# Edits to a nanobody against an archaeal DUF424 protein

The site posed a problem of mixed chemistry. Its strands offered valine, leucine and phenylalanine for hydrophobic packing, but among them and in the adjoining loops lay polar groups that would be costly to bury without hydrogen-bonding partners. The target was a DUF424 family protein, possibly a single domain of it, from a Candidatus Woesearchaeota archaeon, and the binder was a nanobody. All structures and outcomes described here were computed, and none was checked by experiment.

Target sequence: MILTKVHVVNGRKLVAICDEELIGKKFEENDLQLDLTGSFYKGEQVNEEELKKLLENAYVVNFAGKESVEFGIKNSFIKKENVLTVSGVPHAQAFVME

Starting nanobody: QVQLQESGGGLVQPGGSLRLSCAASGSTSGIDYMGWYRQPPGKQREWVATIFGPGIILYADSVKGRFAISRDNAKNTVYLQMNDLKPEDTAVYYCNAYKDGKDSWGQGTQVTVSS

Computed backbone of the complex, before any changes:
């Protein structure tokens, strides 16, 4: 299950996408941290068409978890070589608009 | 519930550098993002930079390439490294934190860029 959350800071849209089972967890590895305990990733399911629209006009897209990152790669929002792993959890982000 | 204390402001010459700090205390678990705003003399408060929980960083266009925001999770502290400072960067700089749908603000630290 993939959750989607939209953030707007100073008119710039950031879309956070994550696997639902990761909500409320925190992962640390060396100096890296992936923290899902706040509300940043705590969104709702949206249909695929709506999700693609949200991502197309986002300033930043951010994906956490295996299912979410796979979706981002398959739909060409992120590249496989830009994925980082924190304690086995994949994470990636991309600036869509500069 | 979140208390923020800025420090590191001061008087600096054009082209100089300063590093601002913002220490968060109180109920700091679950902060979604922290950032910096500034209020130039006689102007409205304007956004400068934000760092989100997963490490995403956004900058206002006017400071991109000159300012760098960073975070020390162990200290609950956010920093703003300001390089190549210009007179128009003169302002009171405010730290903010967003948690549980609410913004928290510090009292501000003065930065003055003058020859």
């Amino acid at each position: 299950m993939i959750l989607t959350k939209v953030h707007v800071v100073n008119g710039r849209k950031l879309v956070a996408i994550c696997d639902e089972e990761l909500i409320g967890k925190k992962f640390e590895e060396n100096d890296l941290q992936l923290d899902l305990t706040g509300s940043f990733y705590k969104g709702e399911q949206v249909n695929e068409e709506e999700l693609k629209k949200l991502l197309e006009n986002a300033y930043v897209v951010n994906f956490a978890g295996k299912e979410s990152v796979e979706f981002g790669i398959k739909n060409s929002f992120i590249k496989k070589e830009n994925v980082l792993t924190v304690s086995g959890v994949p994470h990636a982000q991309a600036f869509v608009m500069e | 519930q979140v208390q923020l204390q800025e420090s590191g402001g001061g008087l600096v010459q054009p082209g100089g550098s300063l590093r601002l700090s913002c220490a968060a205390s109180g109920s700091t678990s679950g902060i979604d993002y922290m950032g910096w705003y500034r209020q130039p003399p006689g102007k409205q408060r304007e956004w400068v930079a934000t760092i989100f929980g997963p490490g995403i960083i956004l900058y206002a266009d006017s400071v991109k390439g000159r300012f760098a925001i960073s975070r020390d999770n162990a200290k609950n502290t956010v920093y703003l490294q300001m390089n190549d400072l210009k007179p128009e960067d003169t302002a009171v700089y405010y730290c903010n934190a967003y948690k549980d749908g609410k913004d928290s603000w510090g009292q501000g630290t003065q930065v003055t860029v003058s020859s």

Residues were numbered sequentially along each chain, without an antibody numbering scheme. At the start, the binder's CDR2 lay across target V9, L14 and F40, and its CDR1 reached target S39. In the framework, W47 packed against target V9, N10 and R12, and D61 formed a salt bridge with that arginine. Each mutant was made from the working design, the best up to that point, and replaced it only if predicted to bind better.

## F52M

Binder F52, in CDR2, rested against target V9, L14 and F40. With methionine in its place, predicted affinity decreased. M52 reached the same residues, but a flexible chain probably filled this hydrophobic patch less well than a flat ring. The backbone hydrogen bond from binder Y59 to target R12 also disappeared.

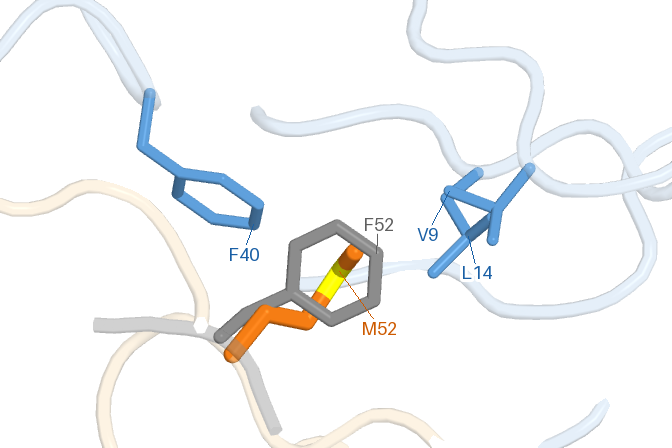
F52M is shown with target V9, L14 and F40, with the old side chain gray, the new one orange and target residues blue. In every panel, a dashed line is a polar contact in that particular model; a bond that most other predictions lack is treated as absent in the text.

## Y59A

This edit removed the ring of binder Y59, a CDR2 residue whose backbone hydrogen-bonded to target R12. Predicted binding was essentially unchanged, and tyrosine was retained. A59 only grazed R12, suggesting that neither the ring nor that hydrogen bond contributed much.

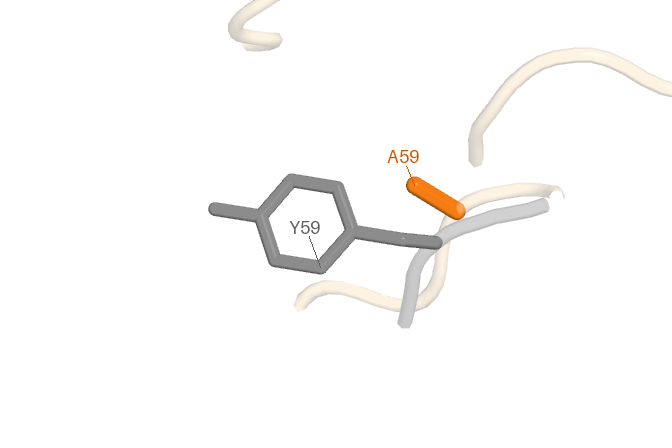
Y59A is shown with no target residue near enough to be drawn.

## D32K and F52I

Lysine replaced binder D32, which lay against target S39 and hydrogen-bonded to it from CDR1, while isoleucine replaced F52 on target V9, L14 and F40. Computed binding went down sharply. No reliable complex emerged, and the effects of reversing a charge and removing a ring could not be separated.

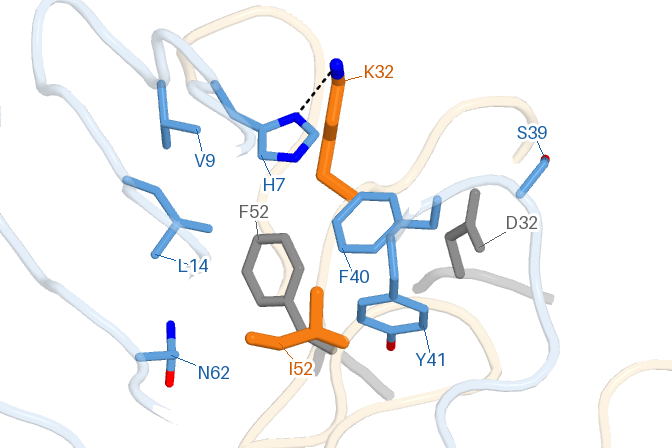
D32K and F52I are shown with target residues including H7, V9, L14, S39 and F40.

## P54S

Binder P54, in CDR2, packed against target F40 and Y41 and was changed to serine. The mutant was predicted to bind far more weakly. It could not be placed on the target with confidence. With glycine just before it, proline may have been needed to restrain this version of the loop.

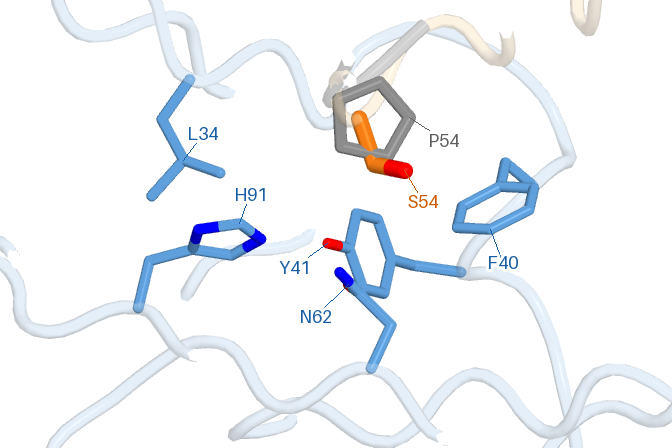
P54S is shown with target L34, F40, Y41, N62 and H91.

## D32Y

Tyrosine was substituted for binder D32, the hydrogen-bonding partner of target S39. Predicted binding was greatly reduced. The model found no dependable binding arrangement, perhaps because a bulky ring could not reproduce the short polar contact of the carboxylate.

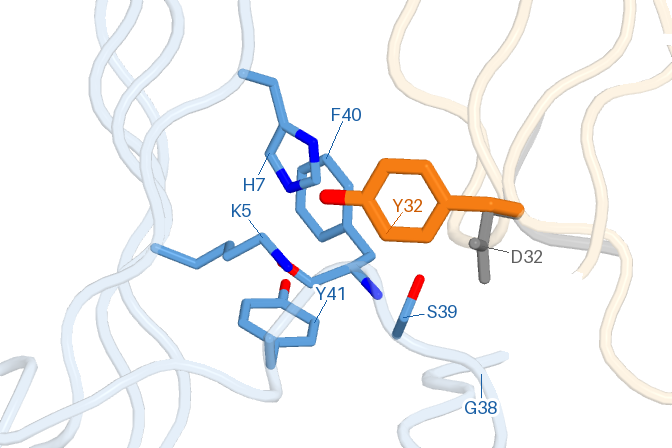
D32Y is laid onto the earlier design's pose, near target K5, H7, S39 and F40.

## G53T and I56T

Two CDR2 residues became threonine: G53, which had no persistent target contact, and I56, which touched target L14, F40, N62 and Q93. Predicted affinity increased, and the mutant became the working design. T53 packed against F40, while T56 stayed against L14 and Q93 and hydrogen-bonded to the latter. Threonine's methyl and hydroxyl groups plausibly suited this border between nonpolar and polar surface, although neither edit could be credited alone.

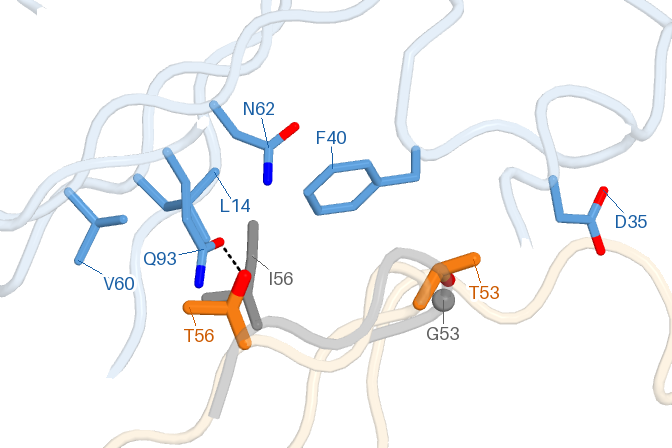
G53T and I56T are shown with target residues including L14, F40, N62 and Q93.

## T53Y

Binder T53, now lying against target F40, was enlarged to tyrosine. Computed binding went down. Y53 kept the F40 contact and both packed against and hydrogen-bonded to target D35, while binder T56 gained a contact with target V60. These added contacts did not explain the decline.

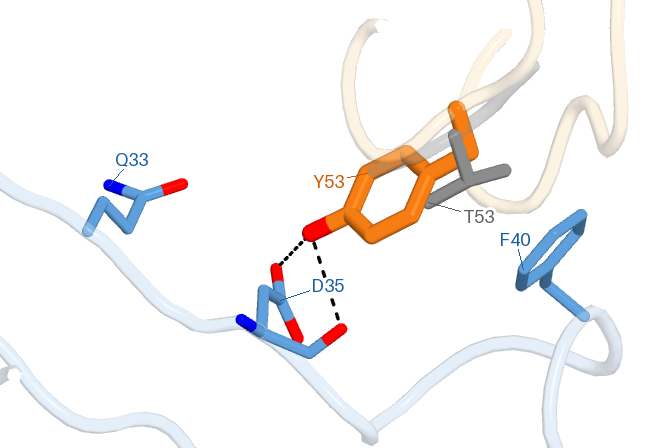
T53Y is shown with target Q33, D35 and F40.

## L58G and Y59L

In CDR2, glycine replaced L58, which packed against target Y59 and F95, and leucine replaced the binder's own Y59, whose backbone bonded to target R12. Predicted affinity decreased steeply. L59 preserved the backbone bond, but G58 made no lasting contact, and several other binder contacts rearranged. Since position 59 had tolerated alanine, the loss of leucine from the target's aromatic pair was the likelier cause, though it was not tested alone.

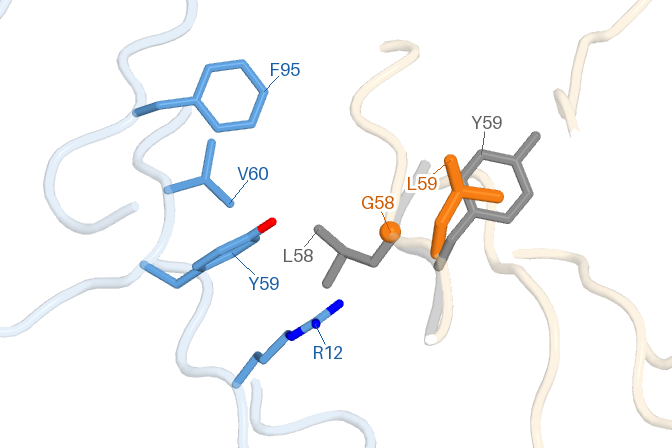
L58G and Y59L are shown with target R12, Y59, V60 and F95.

## P54I

Isoleucine took the place of binder P54, which in the working design touched target F40. This mutant was predicted to bind worse. I54 left F40 for target L34, Y41 and N62, and new contacts appeared elsewhere, including binder N73 with target Q33. The branched side chain may have shifted the loop and covered the N62 amide without offering it a hydrogen bond.

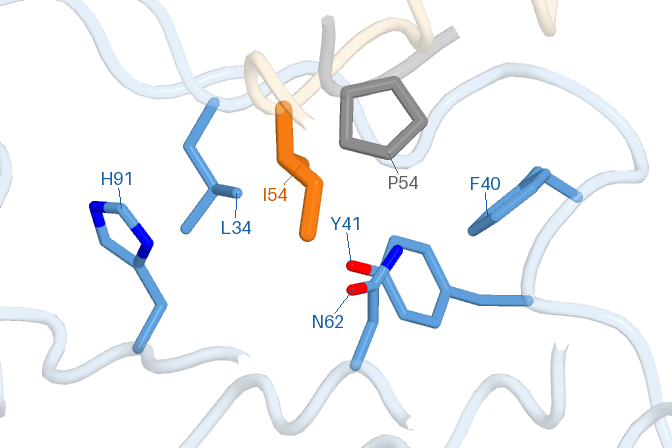
P54I is shown with target L34, F40, Y41, N62 and H91.

## F52Y and T56I

Binder F52, now contacting target H7 as well as V9, L14 and F40, became tyrosine. T56, which touched target L14 and hydrogen-bonded to Q93, reverted to isoleucine. Predicted binding was severely reduced, and no trustworthy pose was obtained. Burying a new hydroxyl at position 52, removing one at position 56, or both could have been responsible.

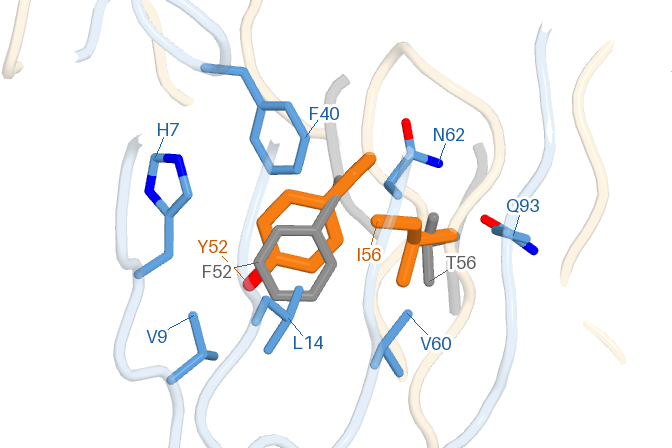
F52Y and T56I are shown with target residues including V9, L14, F40 and Q93.

## D32T

Binder D32 by now touched target H7 and S39 and hydrogen-bonded to both S39 and the backbone of F40. When it was changed to threonine, computed binding went down markedly. T32 still bonded to S39 and packed against F40, but lost the H7 contact and the backbone bond. A lone hydroxyl apparently could not substitute for the two oxygens of a charged carboxylate.

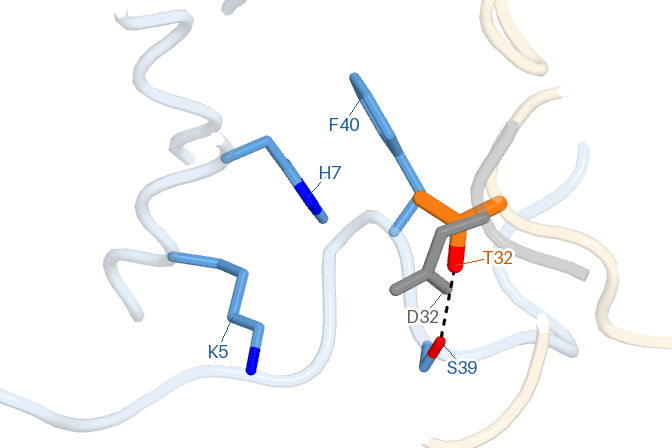
D32T is shown with target K5, H7, S39 and F40.

## Y33L

Binder Y33, a CDR1 residue resting on target V9, was changed to leucine. The mutant was predicted to bind more weakly. L33 scarcely reached V9, suggesting that the shorter side chain left the valine less well covered.

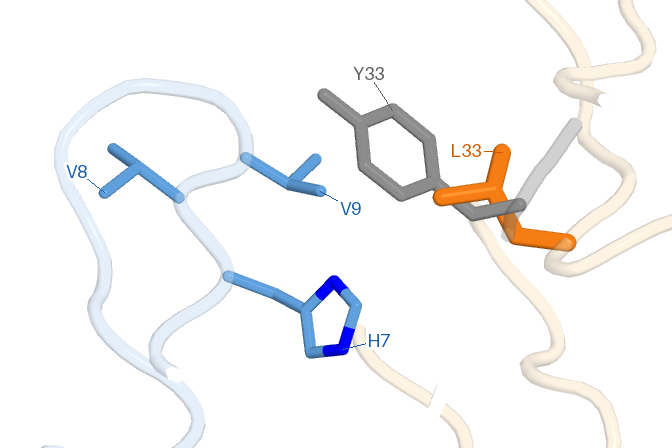
Y33L is shown with target H7, V8 and V9.

## G30N

Binder G30, in CDR1, only brushed target G38 and S39 and was replaced by asparagine. Predicted binding was improved, and the edit was carried forward. N30 packed against S39 and formed a backbone hydrogen bond with it. A small polar side chain probably suited this exposed loop, adding a second point of attachment beside binder D32.

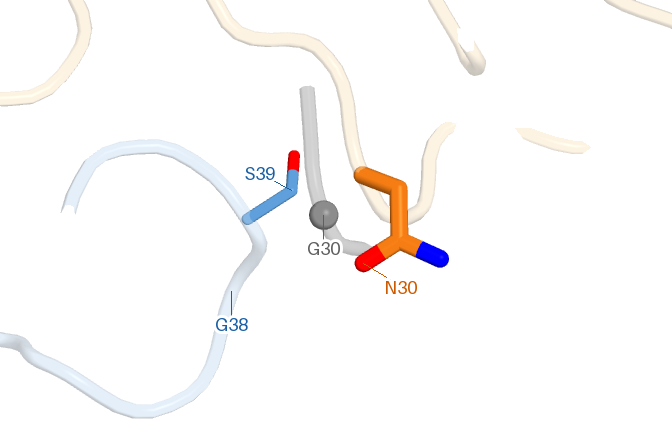
G30N is shown with target G38 and S39.

## T50P and Y59N

This mutant placed proline at binder T50, which touched target V9 from CDR2, and asparagine at binder Y59, the backbone partner of target R12. It was predicted to bind much worse, and its placement was uncertain. Proline lacks a backbone NH and may have disrupted the strand leading into the loop, but its effect was not isolated.

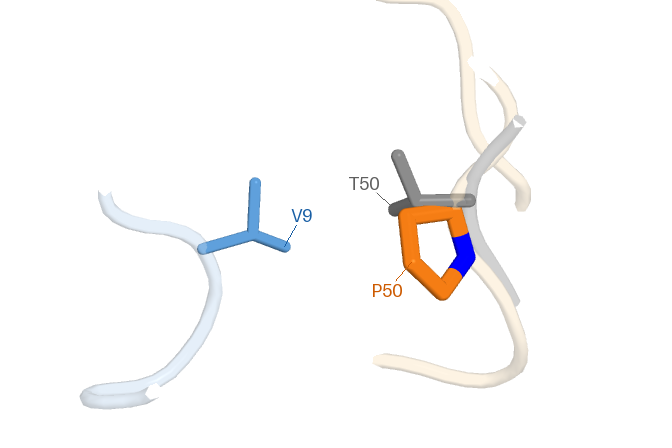
T50P is laid onto the earlier design's pose, beside target V9.

## F52I and T53D

Binder F52, on target H7, V9, L14 and F40, became isoleucine, and T53, also on F40, became aspartate. There was a large decrease in predicted affinity. No convincing complex was modelled. Losing the ring and placing a charge beside F40 were both plausible causes.

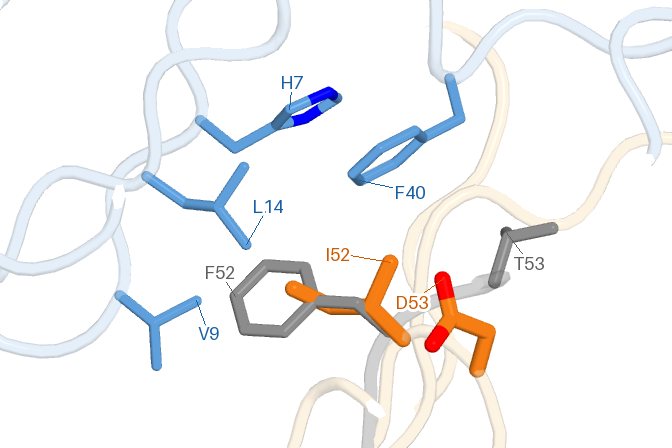
F52I and T53D are laid onto the earlier design's pose, with target H7, V9, L14 and F40.

## Y33M

Methionine replaced binder Y33 against target V9. Computed binding went down substantially. M33 still touched V9, but the nanobody shifted: its D32 lost target H7, T50 lost V9, and T53 moved from F40 to D35. New contacts with target Y41 and V60 evidently did not compensate. Together with Y33L, this suggested that the tyrosine helped to seat the binder in a way the aliphatic chains could not.

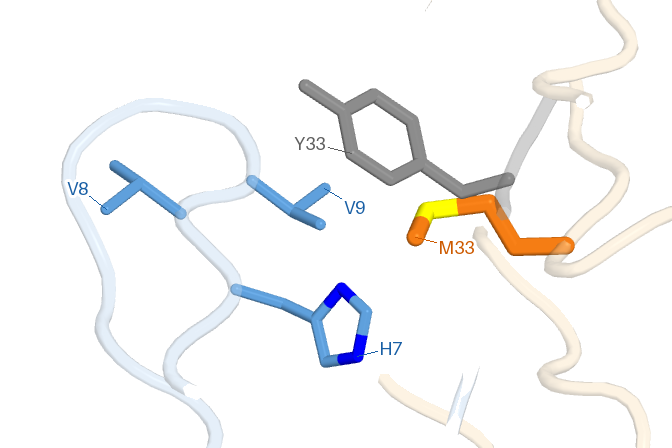
Y33M is shown with target H7, V8 and V9.

## P54S

Serine was again substituted for binder P54, which touched target F40, this time with N30, T53 and T56 present. The mutant was predicted to bind more tightly and became the working design. S54 kept the F40 contact and also packed against and hydrogen-bonded to target N62.

The same edit had greatly reduced predicted binding in the starting design, so its effect depended on the surrounding sequence. With threonine in place of glycine at position 53, the loop may no longer have needed proline's rigidity, but the enabling edit was not identified.

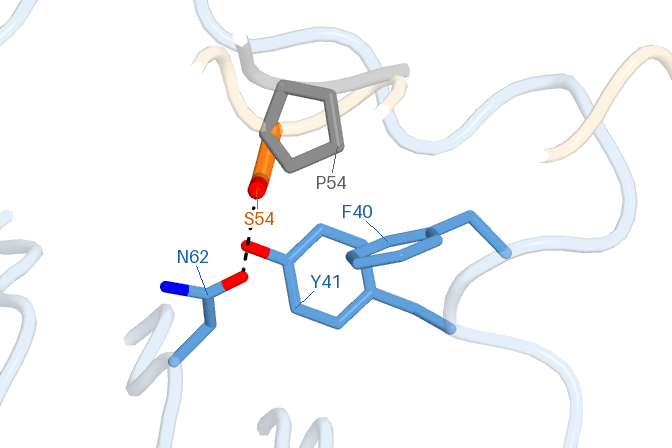
P54S is shown with target F40, Y41 and N62.

## D32W

Tryptophan was introduced at binder D32, which touched target H7 and hydrogen-bonded to S39 and the F40 backbone. Predicted affinity decreased drastically. The binder had no well-defined position on the target. Like the other replacements here, the indole probably could not reproduce aspartate's hydrogen bonds, and its bulk may have added to the cost.

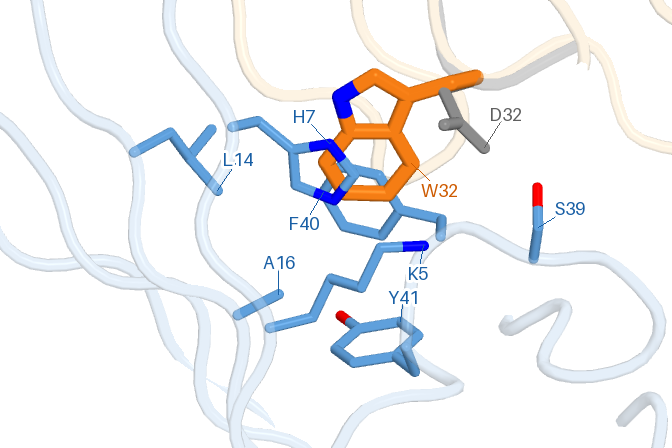
D32W is laid onto the earlier design's pose, with target residues including H7, S39 and F40.

## Y33L and T56D

Leucine replaced binder Y33 on target V9. Aspartate replaced T56, which now packed against target L14 and V60 and hydrogen-bonded to N62 and Q93. Predicted binding was strongly reduced. The nanobody shifted, leaving L33 in only marginal contact, while D56 bonded to target H91 and lay against Q93. Binder D32 lost target H7 and the F40 backbone, and W47 traded V9 for F95. Y33L alone had been less damaging, so a charge near L14 and V60 may have added to the loss, although the background also differed.

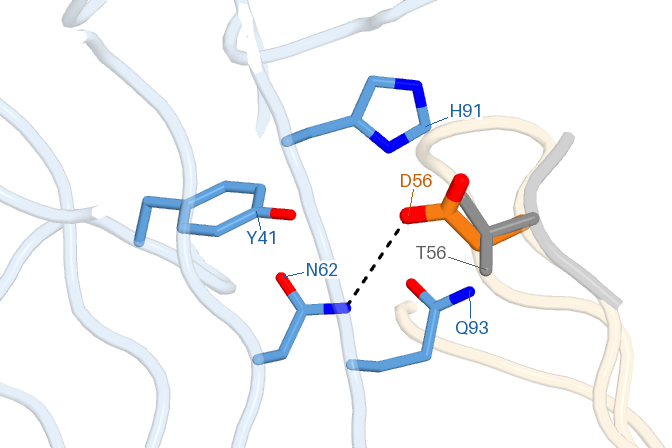
T56D is shown with the old binder laid onto the new pose, near target Y41, N62, H91 and Q93.

## The final design

The best design overall carried G30N, G53T, P54S and I56T. It was predicted to bind far more tightly than the starting nanobody, with a confidently modelled interface.

Final nanobody: QVQLQESGGGLVQPGGSLRLSCAASGSTSNIDYMGWYRQPPGKQREWVATIFTSGTILYADSVKGRFAISRDNAKNTVYLQMNDLKPEDTAVYYCNAYKDGKDSWGQGTQVTVSS

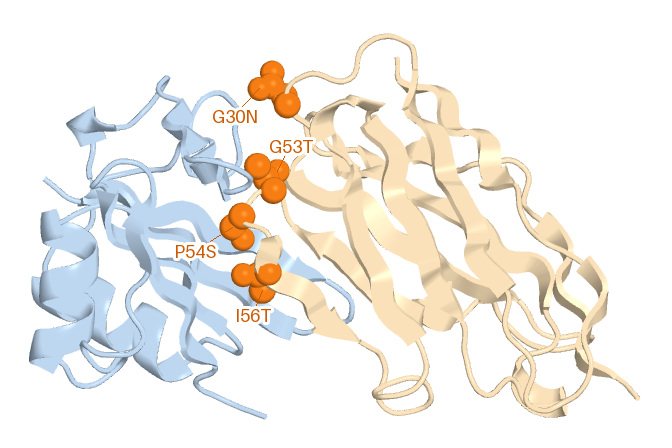
The final complex is shown with the target pale blue, the binder pale orange and the side chains that differ from the start as orange spheres.

## What the target wanted from a binder

The predictions favored a hydrophobic center bordered by short polar side chains. At the center, binder F52 covered target V9, L14 and F40, while Y33 and T50 also lay against V9. Both aromatic residues outperformed the aliphatic replacements tried singly. Binder L58 probably needed its nonpolar bulk against target Y59 and F95, whereas the ring of binder Y59 appeared dispensable. Framework W47 and D61 retained their contacts around target R12 but were never edited.

At the border, the predictions favored aspartate at binder position 32, bonding to target S39 and the F40 backbone, and asparagine at position 30 beside S39. In CDR2 they favored T53 against target F40, with the hydroxyl-bearing S54 and T56 meeting target N62 and Q93. Serine at position 54 helped only once the other retained edits were present.

The predictions argued against replacing D32, removing the rings at positions 33 and 52, or placing tyrosine at 53 or isoleucine at 54, even where these added contacts. Proline at 50, tyrosine at 52, glycine at 58 and aspartate at 53 or 56 were also suspect, although each was tried only alongside another edit.